User: An arginine on a helix of the target, a bacterial DUF2007 domain-containing protein, meets loops from both chains of this antibody Fv. What surrounds it?

Target: MQTYMAHDSIITIRTFNNLAEASIIQNKLANEGIESFIENENVMGLNPSGGVELKVLAQDERSARLIVEE

Starting design: VH: QVQLVQSGAEVKKPGASVKVSCKASGYTFTDYYMNWVRQAPGQGLEWMGEIQIKKDIKYYDEKFQGRVTMTRDTSISTAYMELSRLRSDDTAVYYCARSNETPEDGMAYWGQGTTVTVSS VL: DIQMTQSPSFLSASVGDRVTITCRASQSILKGVAWYQQKPEKAPKRLIYKASNLASGVPSRFSGSGSGTEFTLTISSLQPEDFATYYCQQLFPELTTFGQGTKLEIK

Computed backbone of the complex, before any changes:
């Protein structure tokens, strides 16, 4: 399990119900040169609304949101 | 109703600093980003920078890097822009403007503007 | 740096005219453009976001189009209250820039 929470410069741009959808969008970002990170929140005891988060560096927020929307 | 109310007009001498405030109401202050935009007399709009309120992340245009500081006080829902080492060409109207929930949508809400005059 | 070039810088038109203002970006910004109207001594008002979406409360005679490097703002039938200065803004990277503006005057 990878430790994630230390990155103040990382933000969630989209949440998905499953990993496959998130991976498709991550590939789209990679094709445009945008690094992204998938966090799967399937931990018991948490509110699991959505549960799969796609994250980018804060510096890429606007460009990533525009790319994802295409 | 979203409202951004800025501090009053300022007259400054060259070399001084100015700190403009922008008090926000009608929304959750920490959920949005605050931008600062200025406009010299008879000139166009010039973006100065943004502060992401929740995480205190700041981006400044290169022209102002080293002279501008953007801060916020979440306890009073107020953003601040401080510009140091003022020169006469810093004479302008300074606006705060809130981003939308998706910052790529630009700025739907603007303060009334604060006139800063820099003269000897 | 992404530069935004507006044309024309000045436009004189009559009430009822169809008016088009263009912005060109120095590189592709996808649909990352907003358009603003500013009247003298007033804060700007956002008209269009993401190149083509009409902002809330903006009359339907305003429309935007474009993607990539070329964007237009169109006023389908100019009204007396539309005489103002118009700005485009690119919002693709975190370092955003405005066009130089287009002043629209009544003929």

Reply: That is target R62, with each chain numbered sequentially rather than by an antibody scheme. It forms salt bridges with heavy E50 and light E94, and heavy P103 and E104 lie against it. The heavy chain also reaches target S9, I10, Q59 and E61, while the light chain extends along target S63, L66, I67, E69 and E70. All structures and binding effects here are inferred by computation, not observed.

User: What does light E94A do?

Reply: Light E94, in CDR-L3, rests on target Q59 and R62 and pairs with the arginine, but sits near the negative target E61. With alanine, predicted affinity rises, and this variant becomes the reference, the best design so far and the base for the next step. Light A94 loses the salt bridge but keeps the Q59 contact and its own backbone hydrogen bond to R62. Relief from repulsion probably outweighs the loss.

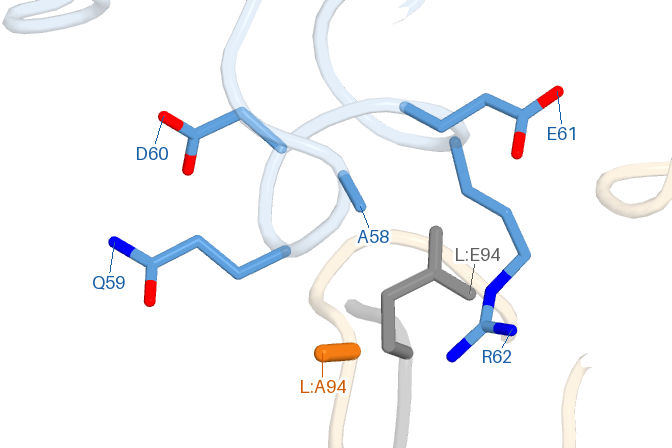
Light E94A is shown by target Q59, E61 and R62, with the old side chain gray, the new one orange and target residues blue. Here and below, any dashes link polar atoms that lie close in one sampled model; some don't hold up in repeat predictions, and the text doesn't count them.

User: How about heavy Y33R + heavy I57Y?

Reply: Heavy Y33, in CDR-H1, leans on target E61 and hydrogen-bonds to it, while heavy I57, in CDR-H2, contacts target S9. The variant is a poorer predicted binder and is dropped. Heavy R33 forms a salt bridge with E61 but approaches the positive target R62. Heavy Y57 still contacts S9, and heavy K55 loses its hydrogen bond to the target I10 backbone. Repulsion may contribute, though this step cannot separate the swaps.

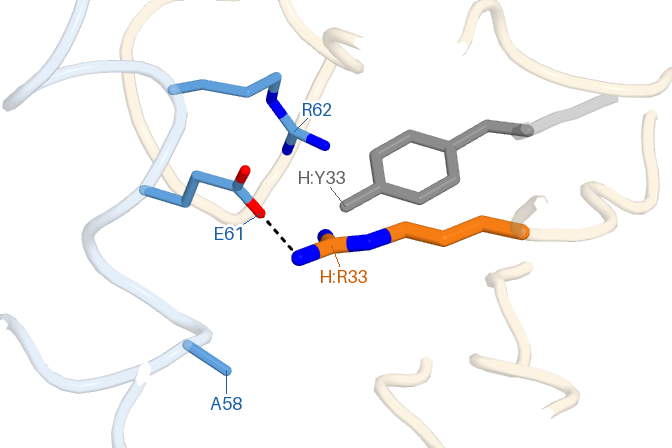
Heavy Y33R is shown with target A58, E61 and R62.

User: And light F92L?

Reply: Light F92, in CDR-L3, lies against target S63 and L66, with a hydrogen bond between its backbone and that of S63. The modelled interaction gets much weaker, so phenylalanine stays. No reliable bound arrangement emerges, but leucine may be unable to replace the ring's broad, flat face on the helix.

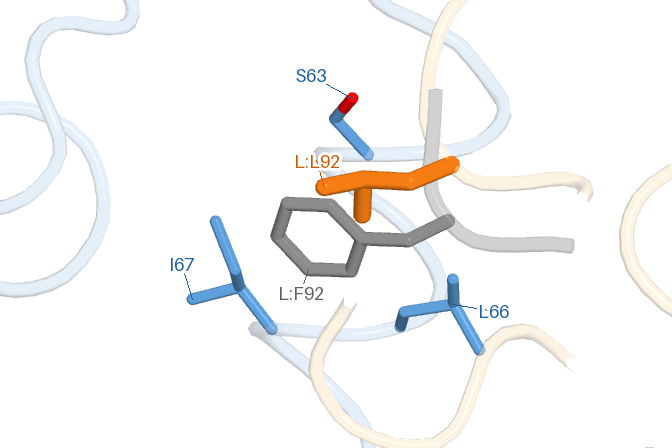
Light F92L appears beside target S63, L66 and I67.

User: What happens with heavy Y59H?

Reply: Heavy Y59, in CDR-H2, rests on target Q59 and hydrogen-bonds to its backbone. Predicted affinity falls sharply, and the swap is discarded. The variant's placement is uncertain; the shorter histidine plausibly cannot reach as far as the tyrosine hydroxyl.

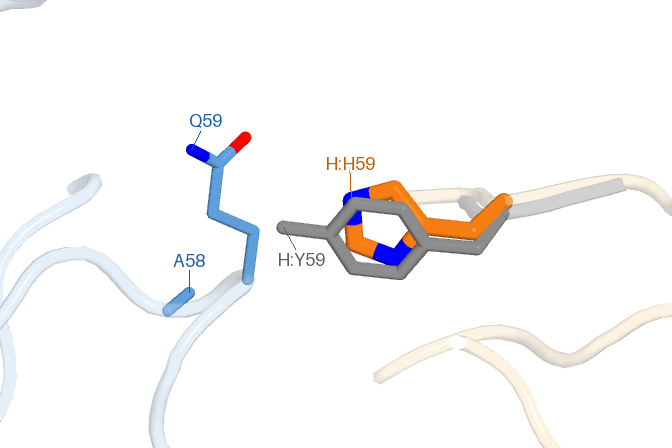
Heavy Y59H is laid onto the earlier design's pose, by target A58 and Q59.

User: What about heavy Y33R alone?

Reply: This again replaces the tyrosine bonded to target E61. It is inferior by the score, so the arginine is unfavorable even without heavy I57Y, and the reference stands. Its contacts cannot be assigned reliably here, but the earlier pair suggests repulsion from target R62.

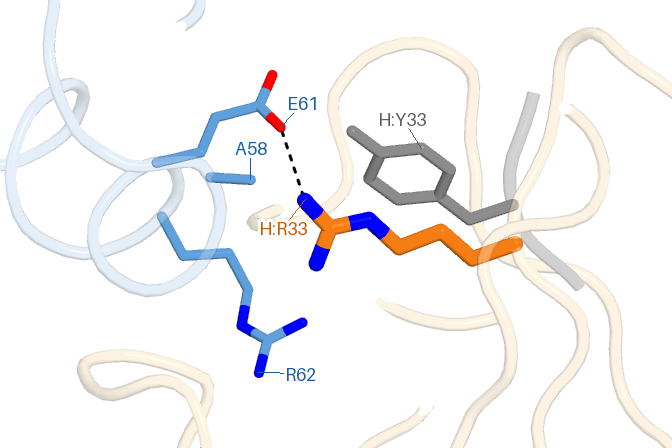
Heavy Y33R appears near target A58, E61 and R62.

User: How does light L91G fare?

Reply: Light L91, in CDR-L3, presses against target R62 and hydrogen-bonds to it through the backbone. Glycine is predicted to diminish binding and is not kept. There is no dependable model of this complex, though removing the side chain may leave the loop less well supported.

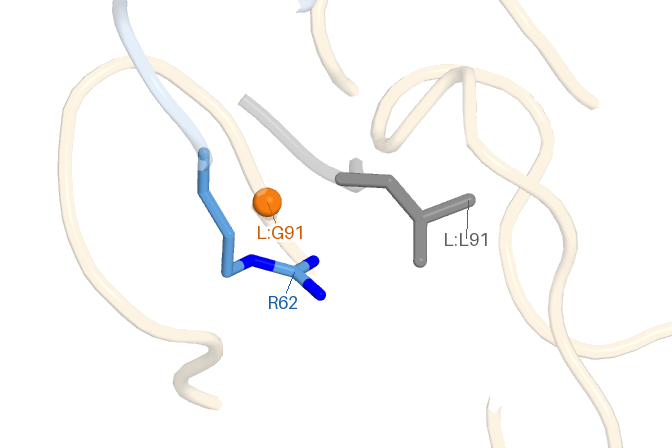
Light L91G is drawn with target R62.

User: What comes of light T96L?

Reply: Light T96, also in CDR-L3, only grazes target R62. The modelled interaction gets much stronger, and the swap joins light E94A in the reference. Light L96 now sits firmly against R62, and the heavy P103 backbone gains a hydrogen bond to that arginine. Meanwhile, light L91 and P93 lose their backbone bonds to it, and L91 its close packing. Arginine has a nonpolar stem and a flat head, and leucine probably covers such surfaces better than the small, polar threonine.

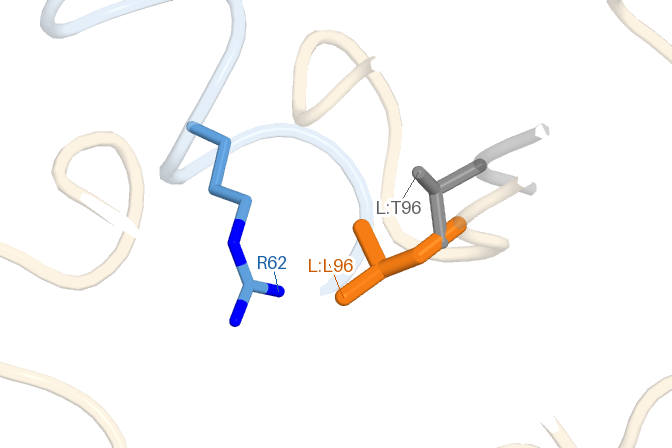
Light T96L is shown next to target R62.

User: And heavy I57W?

Reply: In this reference, heavy I57 just brushes target S9 and A58. The tryptophan variant is a far poorer predicted binder and is set aside. Its binding geometry is unresolved, so crowding by the large ring is only a possible explanation.

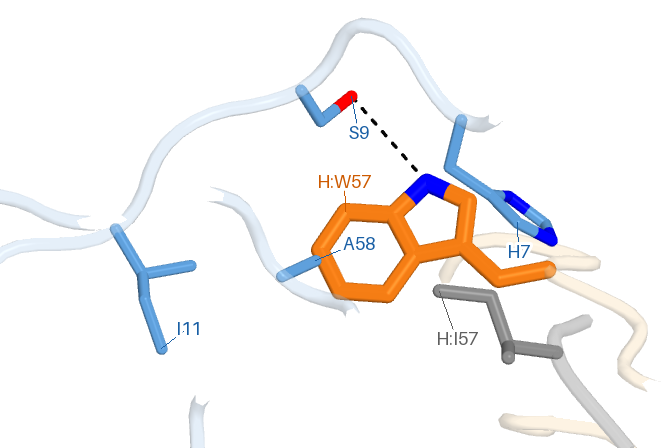
Heavy I57W appears among target H7, S9, I11 and A58.

User: What does heavy Y33G + light P93L give?

Reply: Heavy Y33 still packs and hydrogen-bonds with target E61, and light P93, in CDR-L3, has marginal contact with target Q59 and R62. Predicted affinity is about unchanged, and neither swap is adopted. Heavy G33 has no lasting target contact, while light L93 skims R62. Either the tyrosine is dispensable or the leucine offsets its loss.

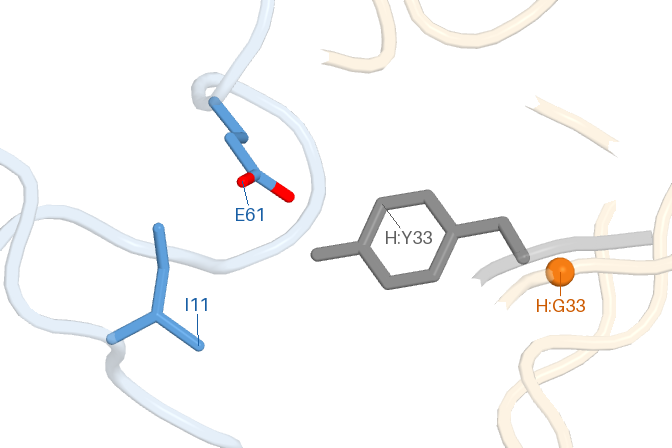
Heavy Y33G is drawn with target I11 and E61.

User: How about light L91F?

Reply: Light L91 now makes only faint contact with target R62 and L66. Phenylalanine is predicted to diminish binding greatly, so leucine remains. No trustworthy pose is available, but the ring may not fit the space that leucine fills.

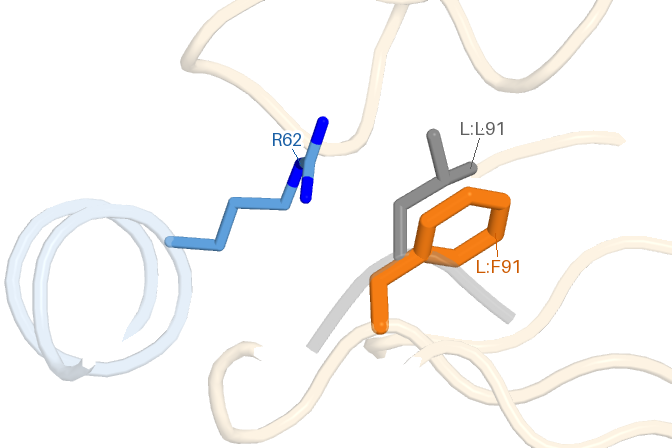
Light L91F is shown beside target R62.

User: And light L91I?

Reply: The same leucine, at the fringe of target R62 and L66, gives way to its isomer. The result is far inferior by the score and is dropped. Its contacts are uncertain. Since size is conserved, shape is the likely issue: isoleucine branches nearer the backbone and may distort the loop.

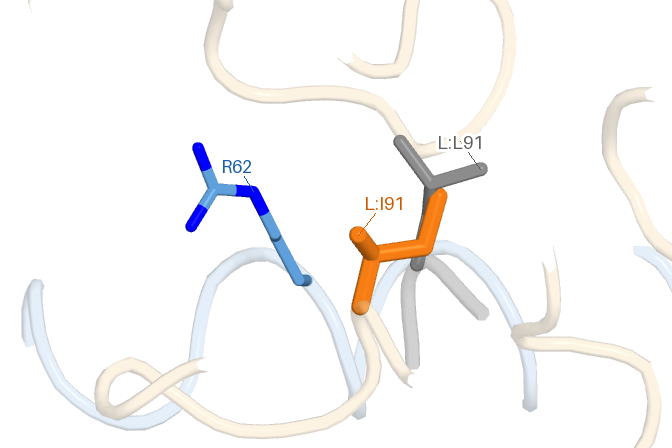
Light L91I appears with target R62.

User: What about light L91W?

Reply: Tryptophan replaces the leucine that grazes target R62 and L66. Predicted affinity falls steeply, and the reference holds. Again the complex has no clear arrangement. Taken with glycine, phenylalanine and isoleucine, this suggests that leucine's particular shape supports CDR-L3, a role its sparse target contacts do not reveal.

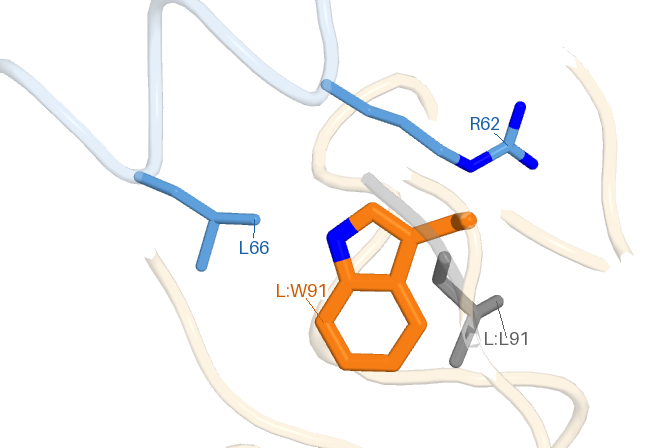
Light L91W is laid onto the earlier design's pose, near target R62 and L66.

User: What happens with heavy N100G + light P93G?

Reply: Heavy N100, in CDR-H3, has no persistent target contact, and light P93 only brushes target Q59 and R62. The pair is predicted to boost binding, and both swaps enter the reference. Heavy G100 still does not engage the target, but the light G93 backbone hydrogen-bonds to R62, and heavy K55 gains packing against target I11. Glycine may let the loops settle more comfortably, although neither swap can be credited alone.

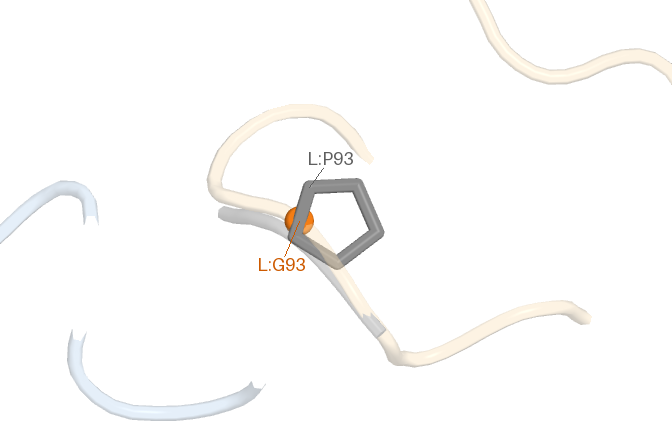
Light P93G is shown with no target residue close enough to draw.

User: How does light L96K fare?

Reply: Light L96 lies against target R62. With lysine the modelled interaction gets weaker, so leucine is retained. Light K96 still packs there but brings a positive charge beside the arginine, the likely cost. The light L91 and A94 backbones gain bonds to R62, and heavy I57 meets target I11. However, heavy K55 loses its hold on target I10 and I11, and heavy Y59 its bond to target Q59.

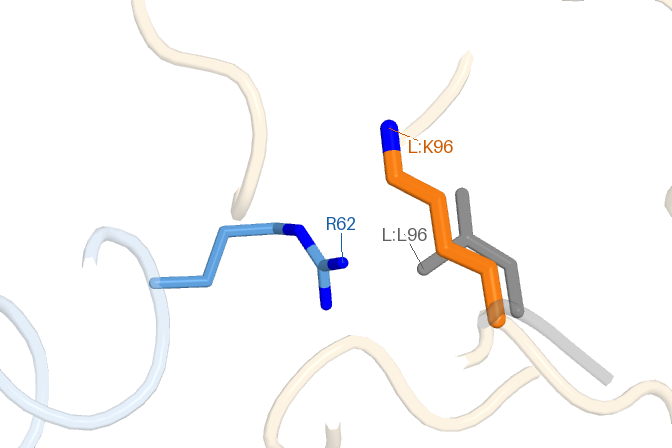
Light L96K is drawn beside target R62.

User: And heavy K55D + light L30Y?

Reply: Heavy K55, in CDR-H2, bonds to the target I10 backbone and rests on I11; light L30, in CDR-L1, covers target L66, I67 and E70. The variant is about level by the score and is not carried forward. Heavy D55 makes no stable target contact. Light Y30 trades L66 for packing and a hydrogen bond with target E32, and light F92 gains contact with I67. Gains and losses may cancel, or each may be small.

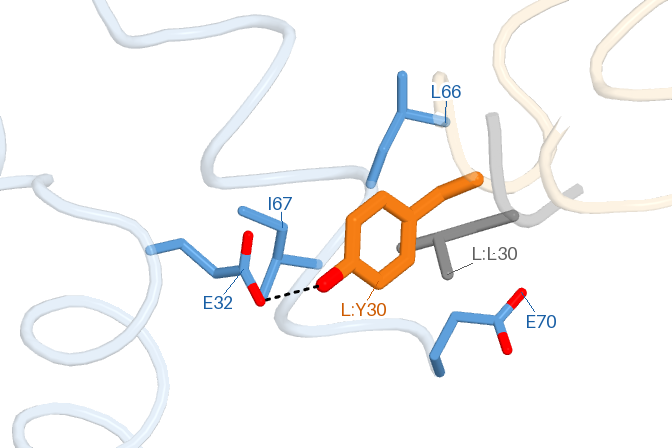
Light L30Y appears with target E32, L66, I67 and E70.

User: What does light I29A do?

Reply: Light I29, in CDR-L1, scarcely reaches target L66. Predicted affinity holds roughly steady, and isoleucine stays. Alanine makes the same glancing contact, which suggests this side chain contributes little to the interface.

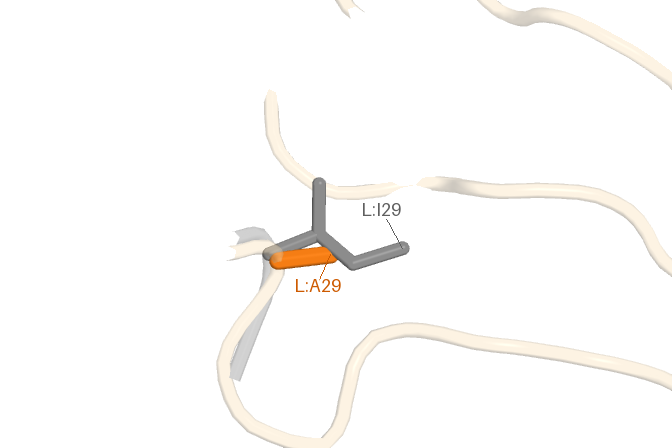
Light I29A is shown without target residues, none being near enough to draw.

User: How about light A94V?

Reply: Light A94 rests on target Q59. The valine variant is a comparable predicted binder, so the reference keeps alanine. Light V94 retains that contact and adds a backbone hydrogen bond to target R62, while heavy P103 loses its own. The position seems to accept either small, uncharged side chain.

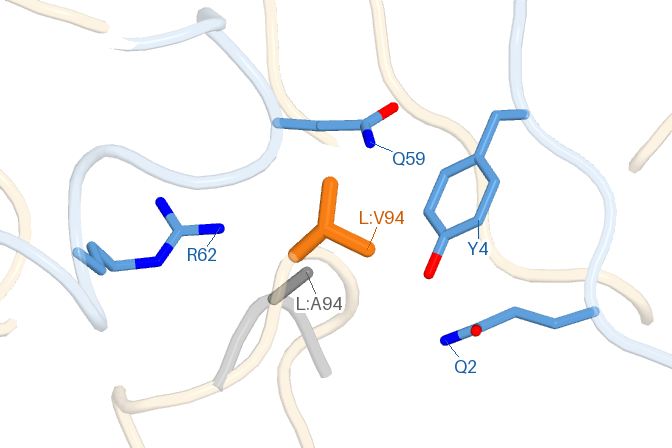
Light A94V is drawn among target Q2, Y4, Q59 and R62.

User: And light L30Y alone?

Reply: Light L30 lies across target L66, I67 and E70. The modelled interaction stays about as strong, and the swap is not adopted. Tyrosine keeps I67 and E70, gives up L66 and hydrogen-bonds to target E32. Light F92 picks up I67 and light A94 a backbone bond to target R62, while heavy P103 loses its bond to R62 and heavy K55 its contact with target I11. This looks like an even exchange, and it implies that heavy K55D costs little in the earlier pair.

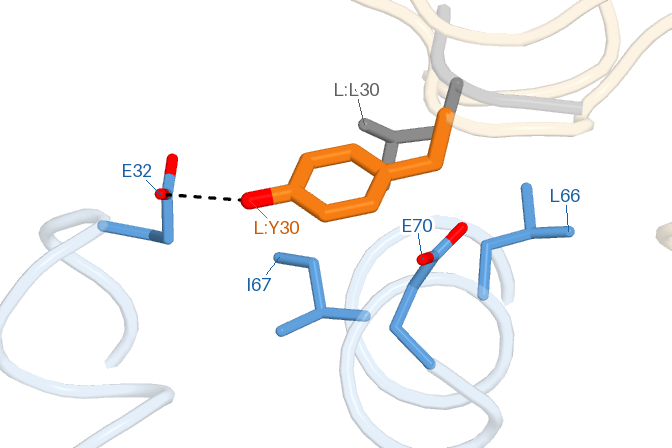
Light L30Y is shown near target E32, L66, I67 and E70.

User: Which design comes out on top?

Reply: The one carrying light E94A + light T96L + heavy N100G + light P93G. It is a far better predicted binder than the start, with an interface modelled at moderate confidence.

Final design: VH: QVQLVQSGAEVKKPGASVKVSCKASGYTFTDYYMNWVRQAPGQGLEWMGEIQIKKDIKYYDEKFQGRVTMTRDTSISTAYMELSRLRSDDTAVYYCARSGETPEDGMAYWGQGTTVTVSS VL: DIQMTQSPSFLSASVGDRVTITCRASQSILKGVAWYQQKPEKAPKRLIYKASNLASGVPSRFSGSGSGTEFTLTISSLQPEDFATYYCQQLFGALLTFGQGTKLEIK

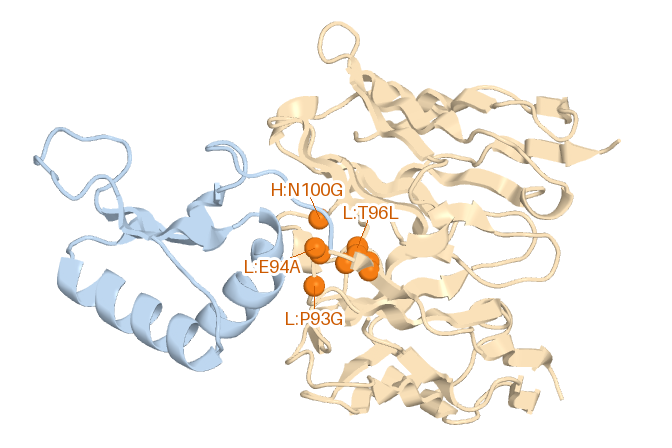
The whole final complex is shown with the target pale blue, the binder pale orange and side chains that differ from the start as orange spheres.

User: What does this target want from a binder?

Reply: The predictions favor enclosing target R62 with an acidic partner at heavy E50, nonpolar packing from light L96, and backbone hydrogen bonds from heavy P103 and light G93. Glycines at light 93 and heavy 100 are favored as a pair. Light 94 does better small and neutral than as a glutamate near target E61, even at the price of a salt bridge.

Around that center, they favor the aromatic light F92 against target S63 and L66, heavy Y59 bonded to the target Q59 backbone, and leucine at light 91. Light K50 pairs with target E69, though, as with heavy E50 and P103, no swap tests it. Light 29 and 30, and probably heavy 55, allow some variation.

They argue against positive charge near target R62, at heavy 33 or light 96, against tryptophan at heavy 57, and against shrinking light F92 or heavy Y59. Nor does faint target contact make a position free to change: at light 91, smaller, larger and differently branched residues all lower predicted affinity.